# Side-chain substitutions in a minibinder against bacterial acyl carrier protein

The target is a bacterial acyl carrier protein.

Target sequence: MNRDQIRSKIAELLGDITDNDDLALTDETTADDVDGWDSVNHVKLIVALESALKIRFDSDEITAPDNVGALVDLIAEKLPSA

Starting binder sequence: SEEELEELYREIEEAAKEKGYKISAEDIKEILEAWKKYGASEKLREFLRRKLPGRMAEEVFRLFESVPELSPDPGSPETLARVAIYLLALFKLQ

Modelled complex:
């Protein structure tokens, strides 16, 4: 998956969690920019990503990303290479 | 492993203390054992309210509702460790 595909998956899952199917994310988007992206919904997003992409995060990785771009980079590091 | 779980309980205690919550590693263990026994039920919610301020108790309950409910072994150390990691992250995000 490339960065755009990863960001689209985040937008899809976060949109389902926050009931906002019009989410448009950029790498600079933060949790403060998205209505409903609170602490519990962030952890829900992580659980959904782990399941959809078959990856695992530890607690520091769950809390570390400051924006969507950082989360995309972290996910890209965990995905298997072809 | 049980050693990994005990370390996670202590980490959660430390994170909670830093955020101003009065909850021990033993309390965290009891919460996870209650989740293992009762699931995301009213009994678990009432247990959480005895251990945590009401707002945080409700946030923790929402988290337990959101965790994949079962593996083939719902009480396994691996499942408990994953849920403990999510709980740790929740306190860190407070």
């Amino acid at each position: 998956m490339n960065r755009d595909q990863i960001r689209s998956k985040i937008a899809e899952l976060l949109g389902d969690i926050t009931d906002n199917d019009d989410l448009a994310l950029t790498d600079e988007t933060t949790a403060d920019d998205v209505d409903g992206w609170d602490s519990v919904n962030h952890v829900k997003l992580i659980v959904a990503l782990e399941s959809a992409l078959k990856i695992r995060f530890d607690s520091d990785e769950i809390t570390a990303p400051d924006n969507v771009g950082a989360l995309v980079d972290l996910i890209a590091e965990k995905l298997p290479s072809a | 492993s049980e050693e990994e779980l005990e370390e996670l309980y202590r980490e959660i205690e430390e994170a909670a203390k830093e955020k101003g919550y009065k909850i021990s590693a033993e309390d965290i263990k009891e919460i996870l054992e209650a989740w293992k026994k009762y699931g995301a039920s009213e009994k678990l919610r009432e247990f959480l309210r005895r251990k945590l301020p009401g707002r945080m108790a409700e946030e923790v309950f929402r988290l337990f509702e959101s965790v994949p409910e079962l593996s083939p072994d719902p009480g396994s150390p691996e499942t408990l460790a994953r849920v403990a990691i999510y709980l740790l992250a929740l306190f860190k995000l407070q």

However plausible they seem, all structures and binding effects described here are computed, not measured.

## Arg82→Tyr + Lys92→Ala

The binder mutant Arg82→Tyr + Lys92→Ala is predicted to diminish binding greatly. In the starting design, Arg82 forms a salt bridge with target Glu50 and a hydrogen bond to the backbone of target Phe57, while lying against the like-charged target Arg56. Tyrosine hydrogen-bonds to that arginine but gives up the other two partners. Alanine at binder position 92 loses a salt bridge to target Asp60 and a hydrogen bond to target Ser59. Losing both ion pairs probably outweighs any relief from repulsion, and the starting design remains the parent sequence.

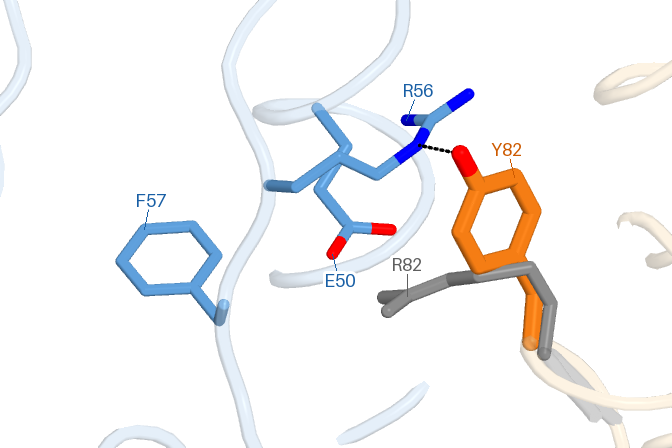
Arg82→Tyr beside target Glu50, Arg56 and Phe57, with the old side chain gray, the new one orange and target residues blue. Throughout, dashed lines are the polar contacts of just the one model drawn; the text follows the consensus of the predictions, so the two can differ.

## Arg82→Val + Tyr86→Phe + Leu93→Phe

By the score, Arg82→Val + Tyr86→Phe + Leu93→Phe is far inferior to the parent sequence. No reliable bound structure emerges, so only the old contacts offer clues. Target Glu50 stands to lose both the charge of binder Arg82 and the hydrogen-bonding hydroxyl of binder Tyr86. Farther along helix 5, a bulky ring must fit where Leu93 rests on target Ser39 and Thr63.

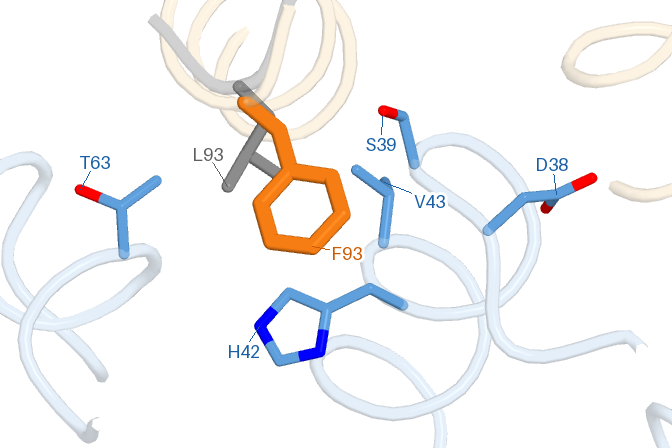
Leu93→Phe with target Ser39, His42, Val43 and Thr63.

## Leu88→Tyr + Ala89→Val + Leu90→Met

A much weaker binder is expected from Leu88→Tyr + Ala89→Val + Leu90→Met, all in helix 5. Tyr88 still meets target Ser59, and Val89 touches target Thr63 as well as Ile62. Met90, however, only grazes target Ser39 and Val40, against which leucine sits closely. Binder helix 4 also loses contacts with target Val40, Asn41 and Val43, though it gains a hydrogen bond to Ser39. The new shapes may disturb how the two helices settle together.

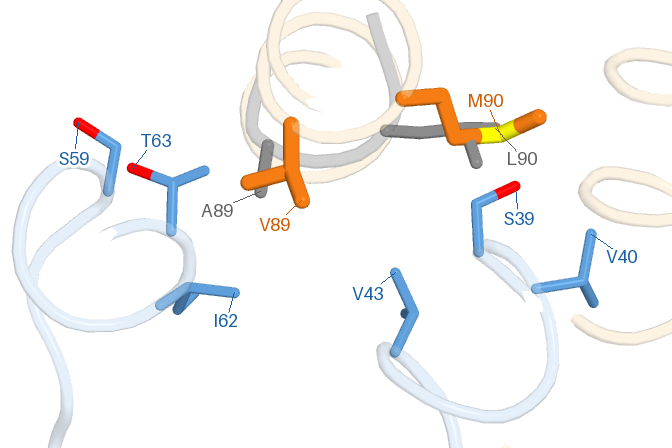
Ala89→Val + Leu90→Met among target Ser39, Val40, Ile62 and Thr63.

## Glu59→Pro + Arg62→Gln + Tyr86→Asp

Glu59→Pro + Arg62→Gln + Tyr86→Asp is predicted to diminish binding sharply. Binder Tyr86 covers target Val43 and Val47 and hydrogen-bonds to Glu50; aspartate keeps only the Val43 contact and brings a like charge near that glutamate. Binder Gln62 forfeits the arginine's salt bridge to target Asp38 and hydrogen bond to Asn41. Pro59 still touches target Val40, but proline lacks a backbone hydrogen-bond donor and may strain helix 4.

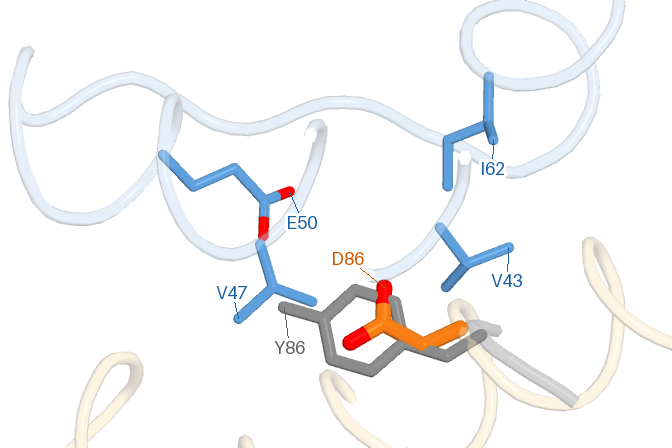
Tyr86→Asp facing target Val43, Val47, Glu50 and Ile62.

## Arg82→Met + Tyr86→Glu + Leu90→Ala

The mutant Arg82→Met + Tyr86→Glu + Leu90→Ala is far inferior by the score, and its placement on the target is uncertain. Methionine cannot supply the salt bridge to target Glu50, and a glutamate at binder position 86 would probably repel that residue. Alanine also offers less surface than Leu90 to target Ser39 and Val40.

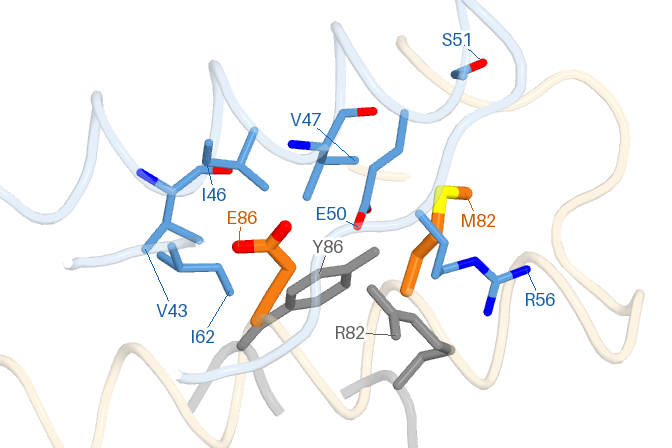
Tyr86→Glu + Arg82→Met near target Val43, Val47, Glu50 and Arg56.

## Arg82→Ala + Gln94→Tyr

With Arg82→Ala + Gln94→Tyr, the design is expected to be a far weaker binder. The complex cannot be modelled with confidence. Binder Gln94, at the chain's end, hardly reaches target Ser39, whereas Arg82 holds target Glu50 and the Phe57 backbone. Removing the arginine is therefore the likelier cause, although the two effects are not separated.

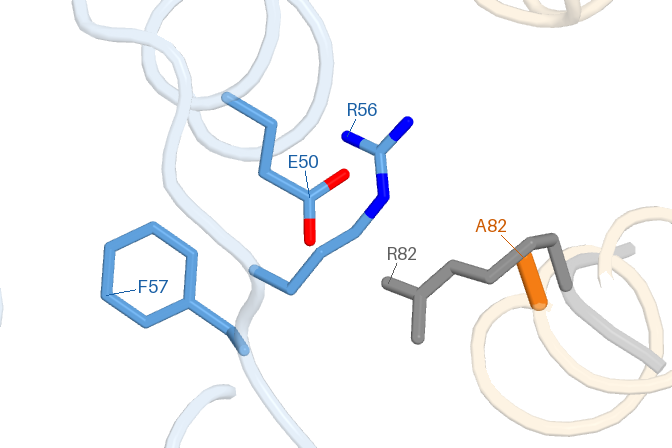
Arg82→Ala with target Glu50, Arg56 and Phe57.

## Glu59→Lys + Tyr86→Phe

Glu59→Lys + Tyr86→Phe leaves predicted binding about unchanged, and the parent sequence is kept. Binder residue 59 touches target Val40 with either charge. Phe86 loses the hydrogen bond to target Glu50 but still lies against target Val43, Val47 and Glu50, and now Ile62. Binder Gln94 also gains a hydrogen bond to target Ser39. With Arg82 present, the ring at position 86 appears to matter more than its hydroxyl.

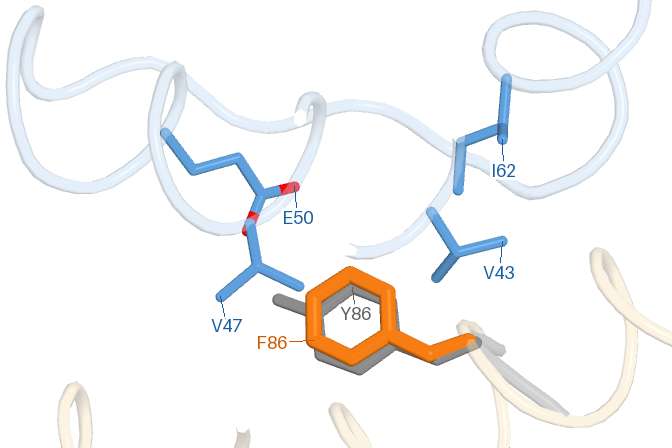
Tyr86→Phe amid target Val43, Val47, Glu50 and Ile62.

## Arg62→Ile + Lys92→Tyr

The pair Arg62→Ile + Lys92→Tyr is predicted to diminish binding. Binder Ile62 stays on target Val40 and Tyr92 on target Thr63, but the salt bridges to target Asp38 and Asp60 disappear, along with hydrogen bonds to Asn41 and Ser59. Packing alone seems a poor replacement for these polar links.

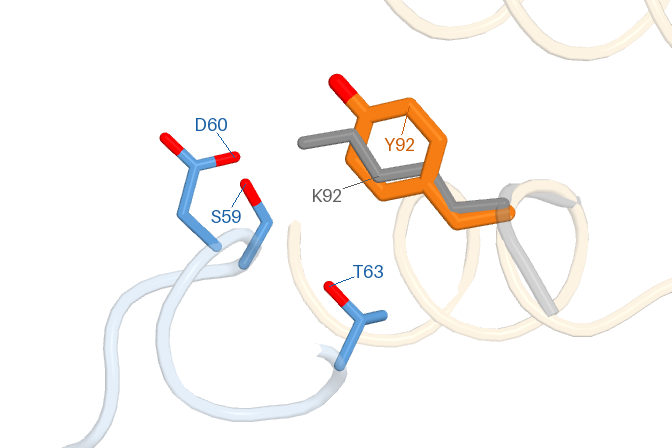
Lys92→Tyr beside target Ser59, Asp60 and Thr63.

## Arg62→Gln + Leu63→Val + Ala89→Leu

Arg62→Gln + Leu63→Val + Ala89→Leu is inferior by the score. Binder Gln62 exchanges links to target Asp38 and Asn41 for a hydrogen bond to Lys44, while binder Val63 stays on target Val43. Leu89 reaches beyond target Ile62 to His42, Val43 and Ile46, yet its helix 5 neighbours lose contacts with target Asp58 and Ser59. The larger side chain may gain its contacts by nudging the helix outward.

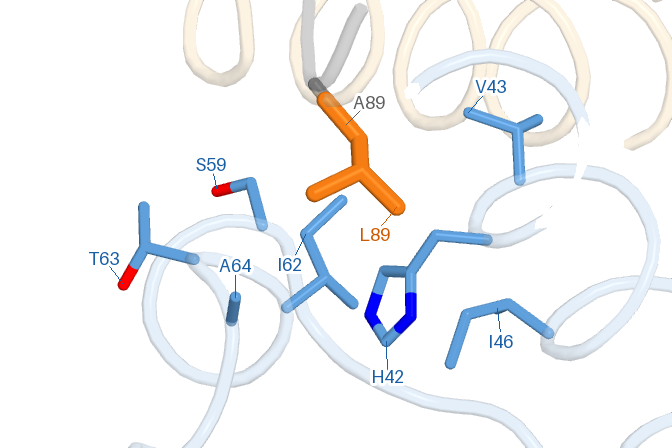
Ala89→Leu among target His42, Val43, Ile46 and Ile62.

## Glu4→Lys + Arg62→Glu

Glu4→Lys + Arg62→Glu is predicted to boost binding. Reversing the charge at binder position 62 changes its partner: arginine pairs with target Asp38, whereas glutamate pairs with target Lys44, and both touch Val40. Binder Leu90 additionally reaches target Val43. Lys4, in helix 1, has no persistent target contact, so the new salt bridge is the more direct explanation, though an indirect contribution from the lysine is possible. Both substitutions enter the parent sequence.

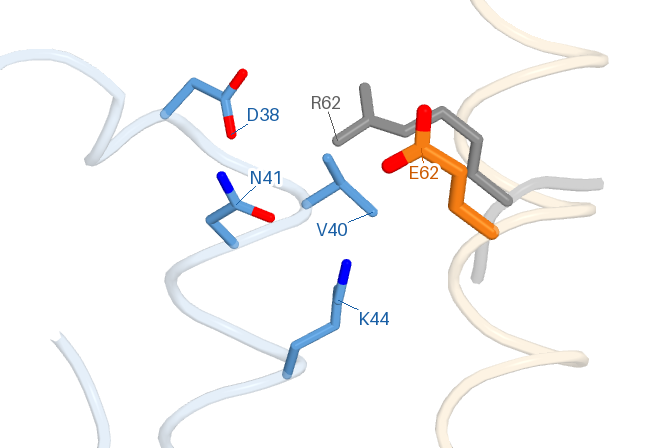
Arg62→Glu with target Asp38, Val40, Asn41 and Lys44.

## Trp35→Phe + Gly54→Pro + Pro68→Ile

A stronger binder is expected from Trp35→Phe + Gly54→Pro + Pro68→Ile. Position 35 lies in binder helix 2 and the others in helix 4, and none touches the target consistently before or after. Binder Leu70 gains contact with target Ala48 while Leu93 loses target His42, shifts that do not clearly explain the result. Removing a proline from position 68 may let helix 4 sit better. All three substitutions are carried into the parent sequence.

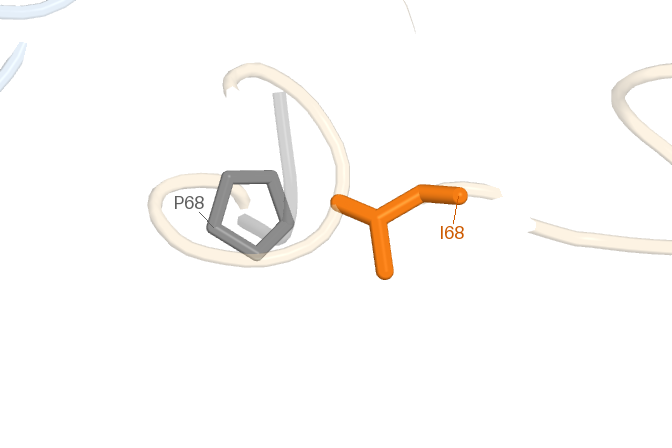
Pro68→Ile, with no target residue near enough to be drawn.

## Tyr86→Asn + Lys92→Tyr

By the score, Tyr86→Asn + Lys92→Tyr is far inferior to the new parent sequence. The small, polar Asn86 retains target Val43 but no longer reaches Val47 or Glu50. Tyr92 lies on target Ser59 and Thr63 without the lysine's hydrogen bond or its salt bridge to Asp60. Helix 5 thus gives up both nonpolar coverage and an ion pair, and either loss could contribute.

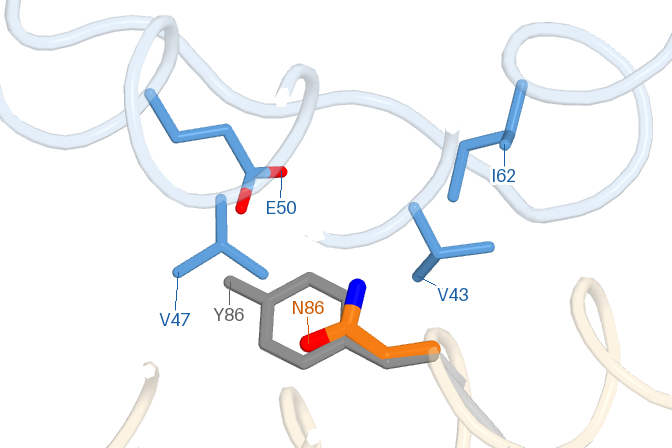
Tyr86→Asn opposite target Val43, Val47, Glu50 and Ile62.

## Glu59→Asp + Leu63→Tyr + Arg82→Glu

Glu59→Asp + Leu63→Tyr + Arg82→Glu is predicted to diminish binding severely, and no dependable arrangement of the complex is found. Binder Glu82 would set a negative charge against target Glu50, even if it attracted nearby Arg56. Tyrosine may also be too large for the place of binder Leu63 on target Val43. Shortening binder Glu59 beside target Val40 looks milder.

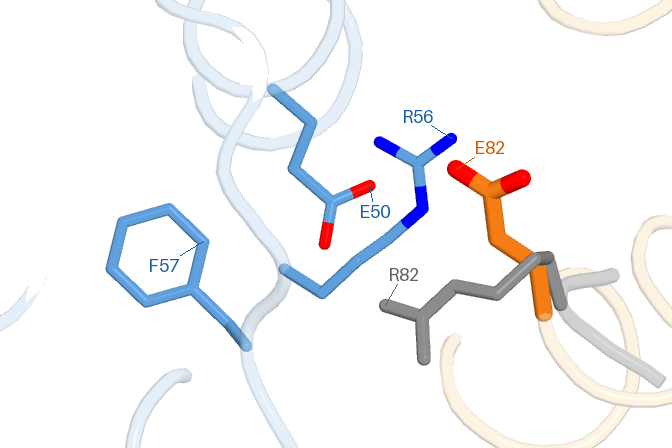
Arg82→Glu near target Glu50, Arg56 and Phe57.

## Val67→Leu + Leu70→Phe + Leu90→Glu

The mutant Val67→Leu + Leu70→Phe + Leu90→Glu is expected to be a much weaker binder. The two helix 4 residues keep their contacts around target Val47, and Phe70 adds target Ser51. Glu90 hydrogen-bonds to target Ser39 and the Val40 backbone, but leaves Val43, and binder Leu93 loses its backbone hydrogen bond to target Ser39. The new bonds probably fail to repay the cost of stripping water from a carboxylate.

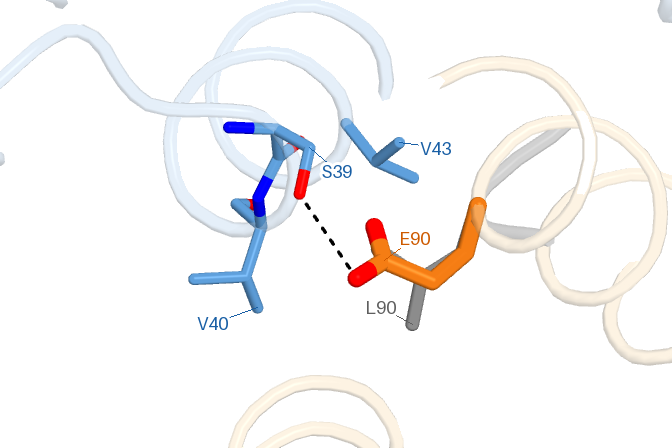
Leu90→Glu beside target Ser39, Val40 and Val43.

## Leu70→Tyr + Leu88→Asn

Leu70→Tyr + Leu88→Asn is roughly level with the parent sequence by the score and is not adopted. Tyr70 extends from target Val47 and Ala48 to Ser51, while Asn88 and the backbone of binder Ile85 hydrogen-bond to target Ser59. In exchange, binder Lys92 loses its bond to that serine and Val67 loses target Val47. Gains and losses appear to cancel.

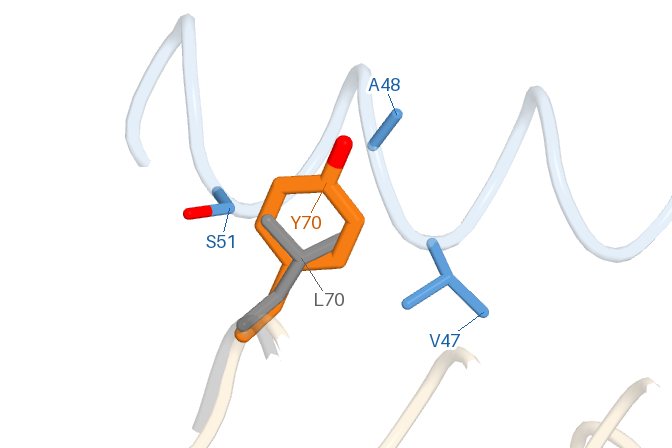
Leu70→Tyr with target Val47, Ala48 and Ser51.

## Leu63→Arg + Leu70→Asn + Lys92→Glu

Together, Leu63→Arg + Leu70→Asn + Lys92→Glu are predicted to diminish binding greatly. The mutant has no trustworthy docked position. Two leucines that cover target Val43, Val47 and Ala48 become charged or polar, and binder Glu92 would face target Asp60 with a like charge. Any of these mismatches could be responsible.

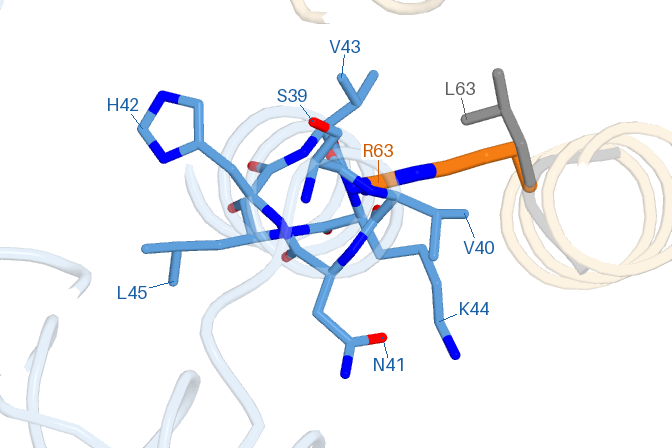
Leu63→Arg laid onto the pose of the parent sequence, near target Val40, Val43 and Lys44.

## Glu59→Ile + Ile85→Leu

Glu59→Ile + Ile85→Leu is expected to give a weaker binder. Binder Ile59 still touches target Val40, and Leu85 still meets target Asp58 and Ser59. Elsewhere, the hydrogen bond to target Ser39 passes from the backbone of binder Leu93 to Gln94, and binder Ser66 touches target Lys44. These contacts offer no clear reason for the decline.

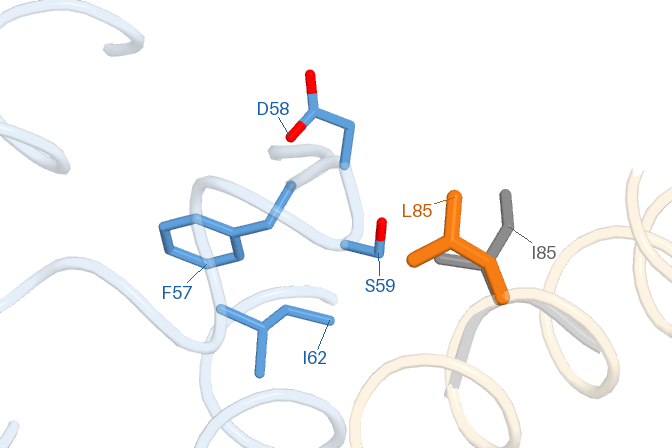
Ile85→Leu alongside target Phe57, Asp58, Ser59 and Ile62.

## Leu63→Tyr + Val67→Leu

The mutant Leu63→Tyr + Val67→Leu is far inferior by the score, with no convincing model of its complex. In the parent sequence, these residues sit a turn apart on helix 4, against target Val43 and Val47. Enlarging both may overcrowd that face. Tyrosine is the stronger suspect, since Leu67 still fits against target Val47 in an earlier mutant.

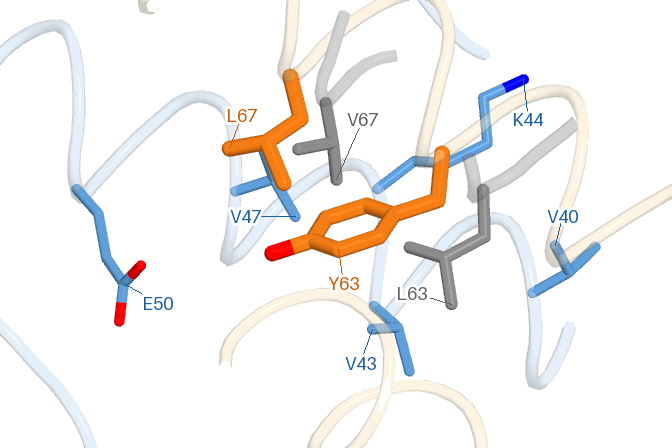
Leu63→Tyr + Val67→Leu superimposed on the pose of the parent sequence, with target Val40, Val43, Lys44 and Val47.

## Glu59→Arg + Leu63→Arg

A far weaker binder is predicted for Glu59→Arg + Leu63→Arg, and its bound geometry remains unresolved. Both arginines would face the nonpolar target Val40 and Val43, near the positive Lys44. Because lysine at binder position 59 is tolerated in an earlier mutant, replacing Leu63 is probably the greater problem.

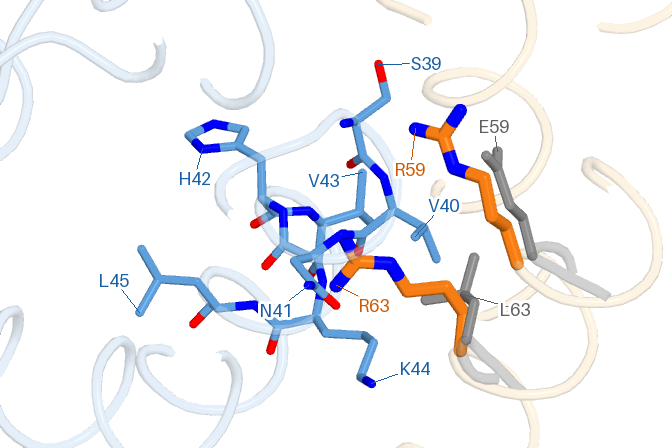
Leu63→Arg + Glu59→Arg placed on the pose of the parent sequence, beside target Val40, Val43 and Lys44.

## The final design

The best design carries Glu4→Lys + Trp35→Phe + Gly54→Pro + Arg62→Glu + Pro68→Ile. It is far superior to the starting design by the score, and its interface is predicted with confidence.

Final binder sequence: SEEKLEELYREIEEAAKEKGYKISAEDIKEILEAFKKYGASEKLREFLRRKLPPRMAEEVFELFESVIELSPDPGSPETLARVAIYLLALFKLQ

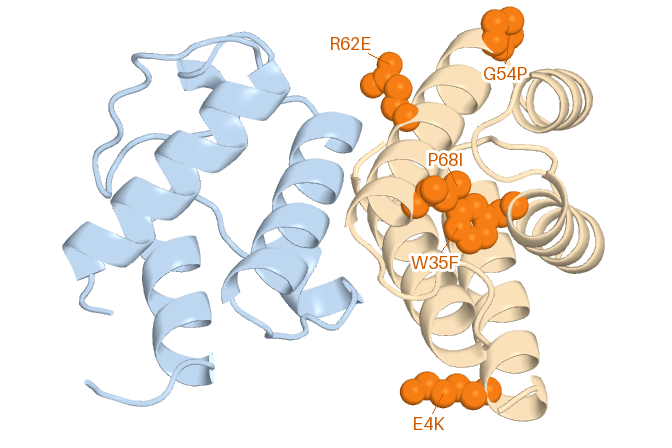
The whole final complex, with the target pale blue, the binder pale orange and side chains that differ from the start as orange spheres.

## What the target wants from a binder

The predictions favor nonpolar side chains on binder helices 4 and 5 that cover target Val40, Val43, Val47 and Ile62. These are leucines at positions 63 and 90, an aromatic ring at 86 and a small alanine at 89, with Val67 and Leu70 extending the patch. Binder Ile85 and Leu88 rest on target Ser59, and the Leu93 backbone hydrogen-bonds to target Ser39.

Around this core, the favored charges pair binder Arg82 with target Glu50, binder Lys92 with target Asp60, and binder Glu62 with target Lys44. Residues outside the interface also count, as Phe35, Pro54 and Ile68 together improve predicted binding.

The predictions disfavor replacing Arg82 or Lys92, enlarging Ala89, putting tyrosine or arginine at 63, and putting an acid at 86 or 90. Since every mutant combines substitutions, these preferences for individual positions are inferences. Additional contacts tend to bring no predicted benefit when they displace those the helices already make.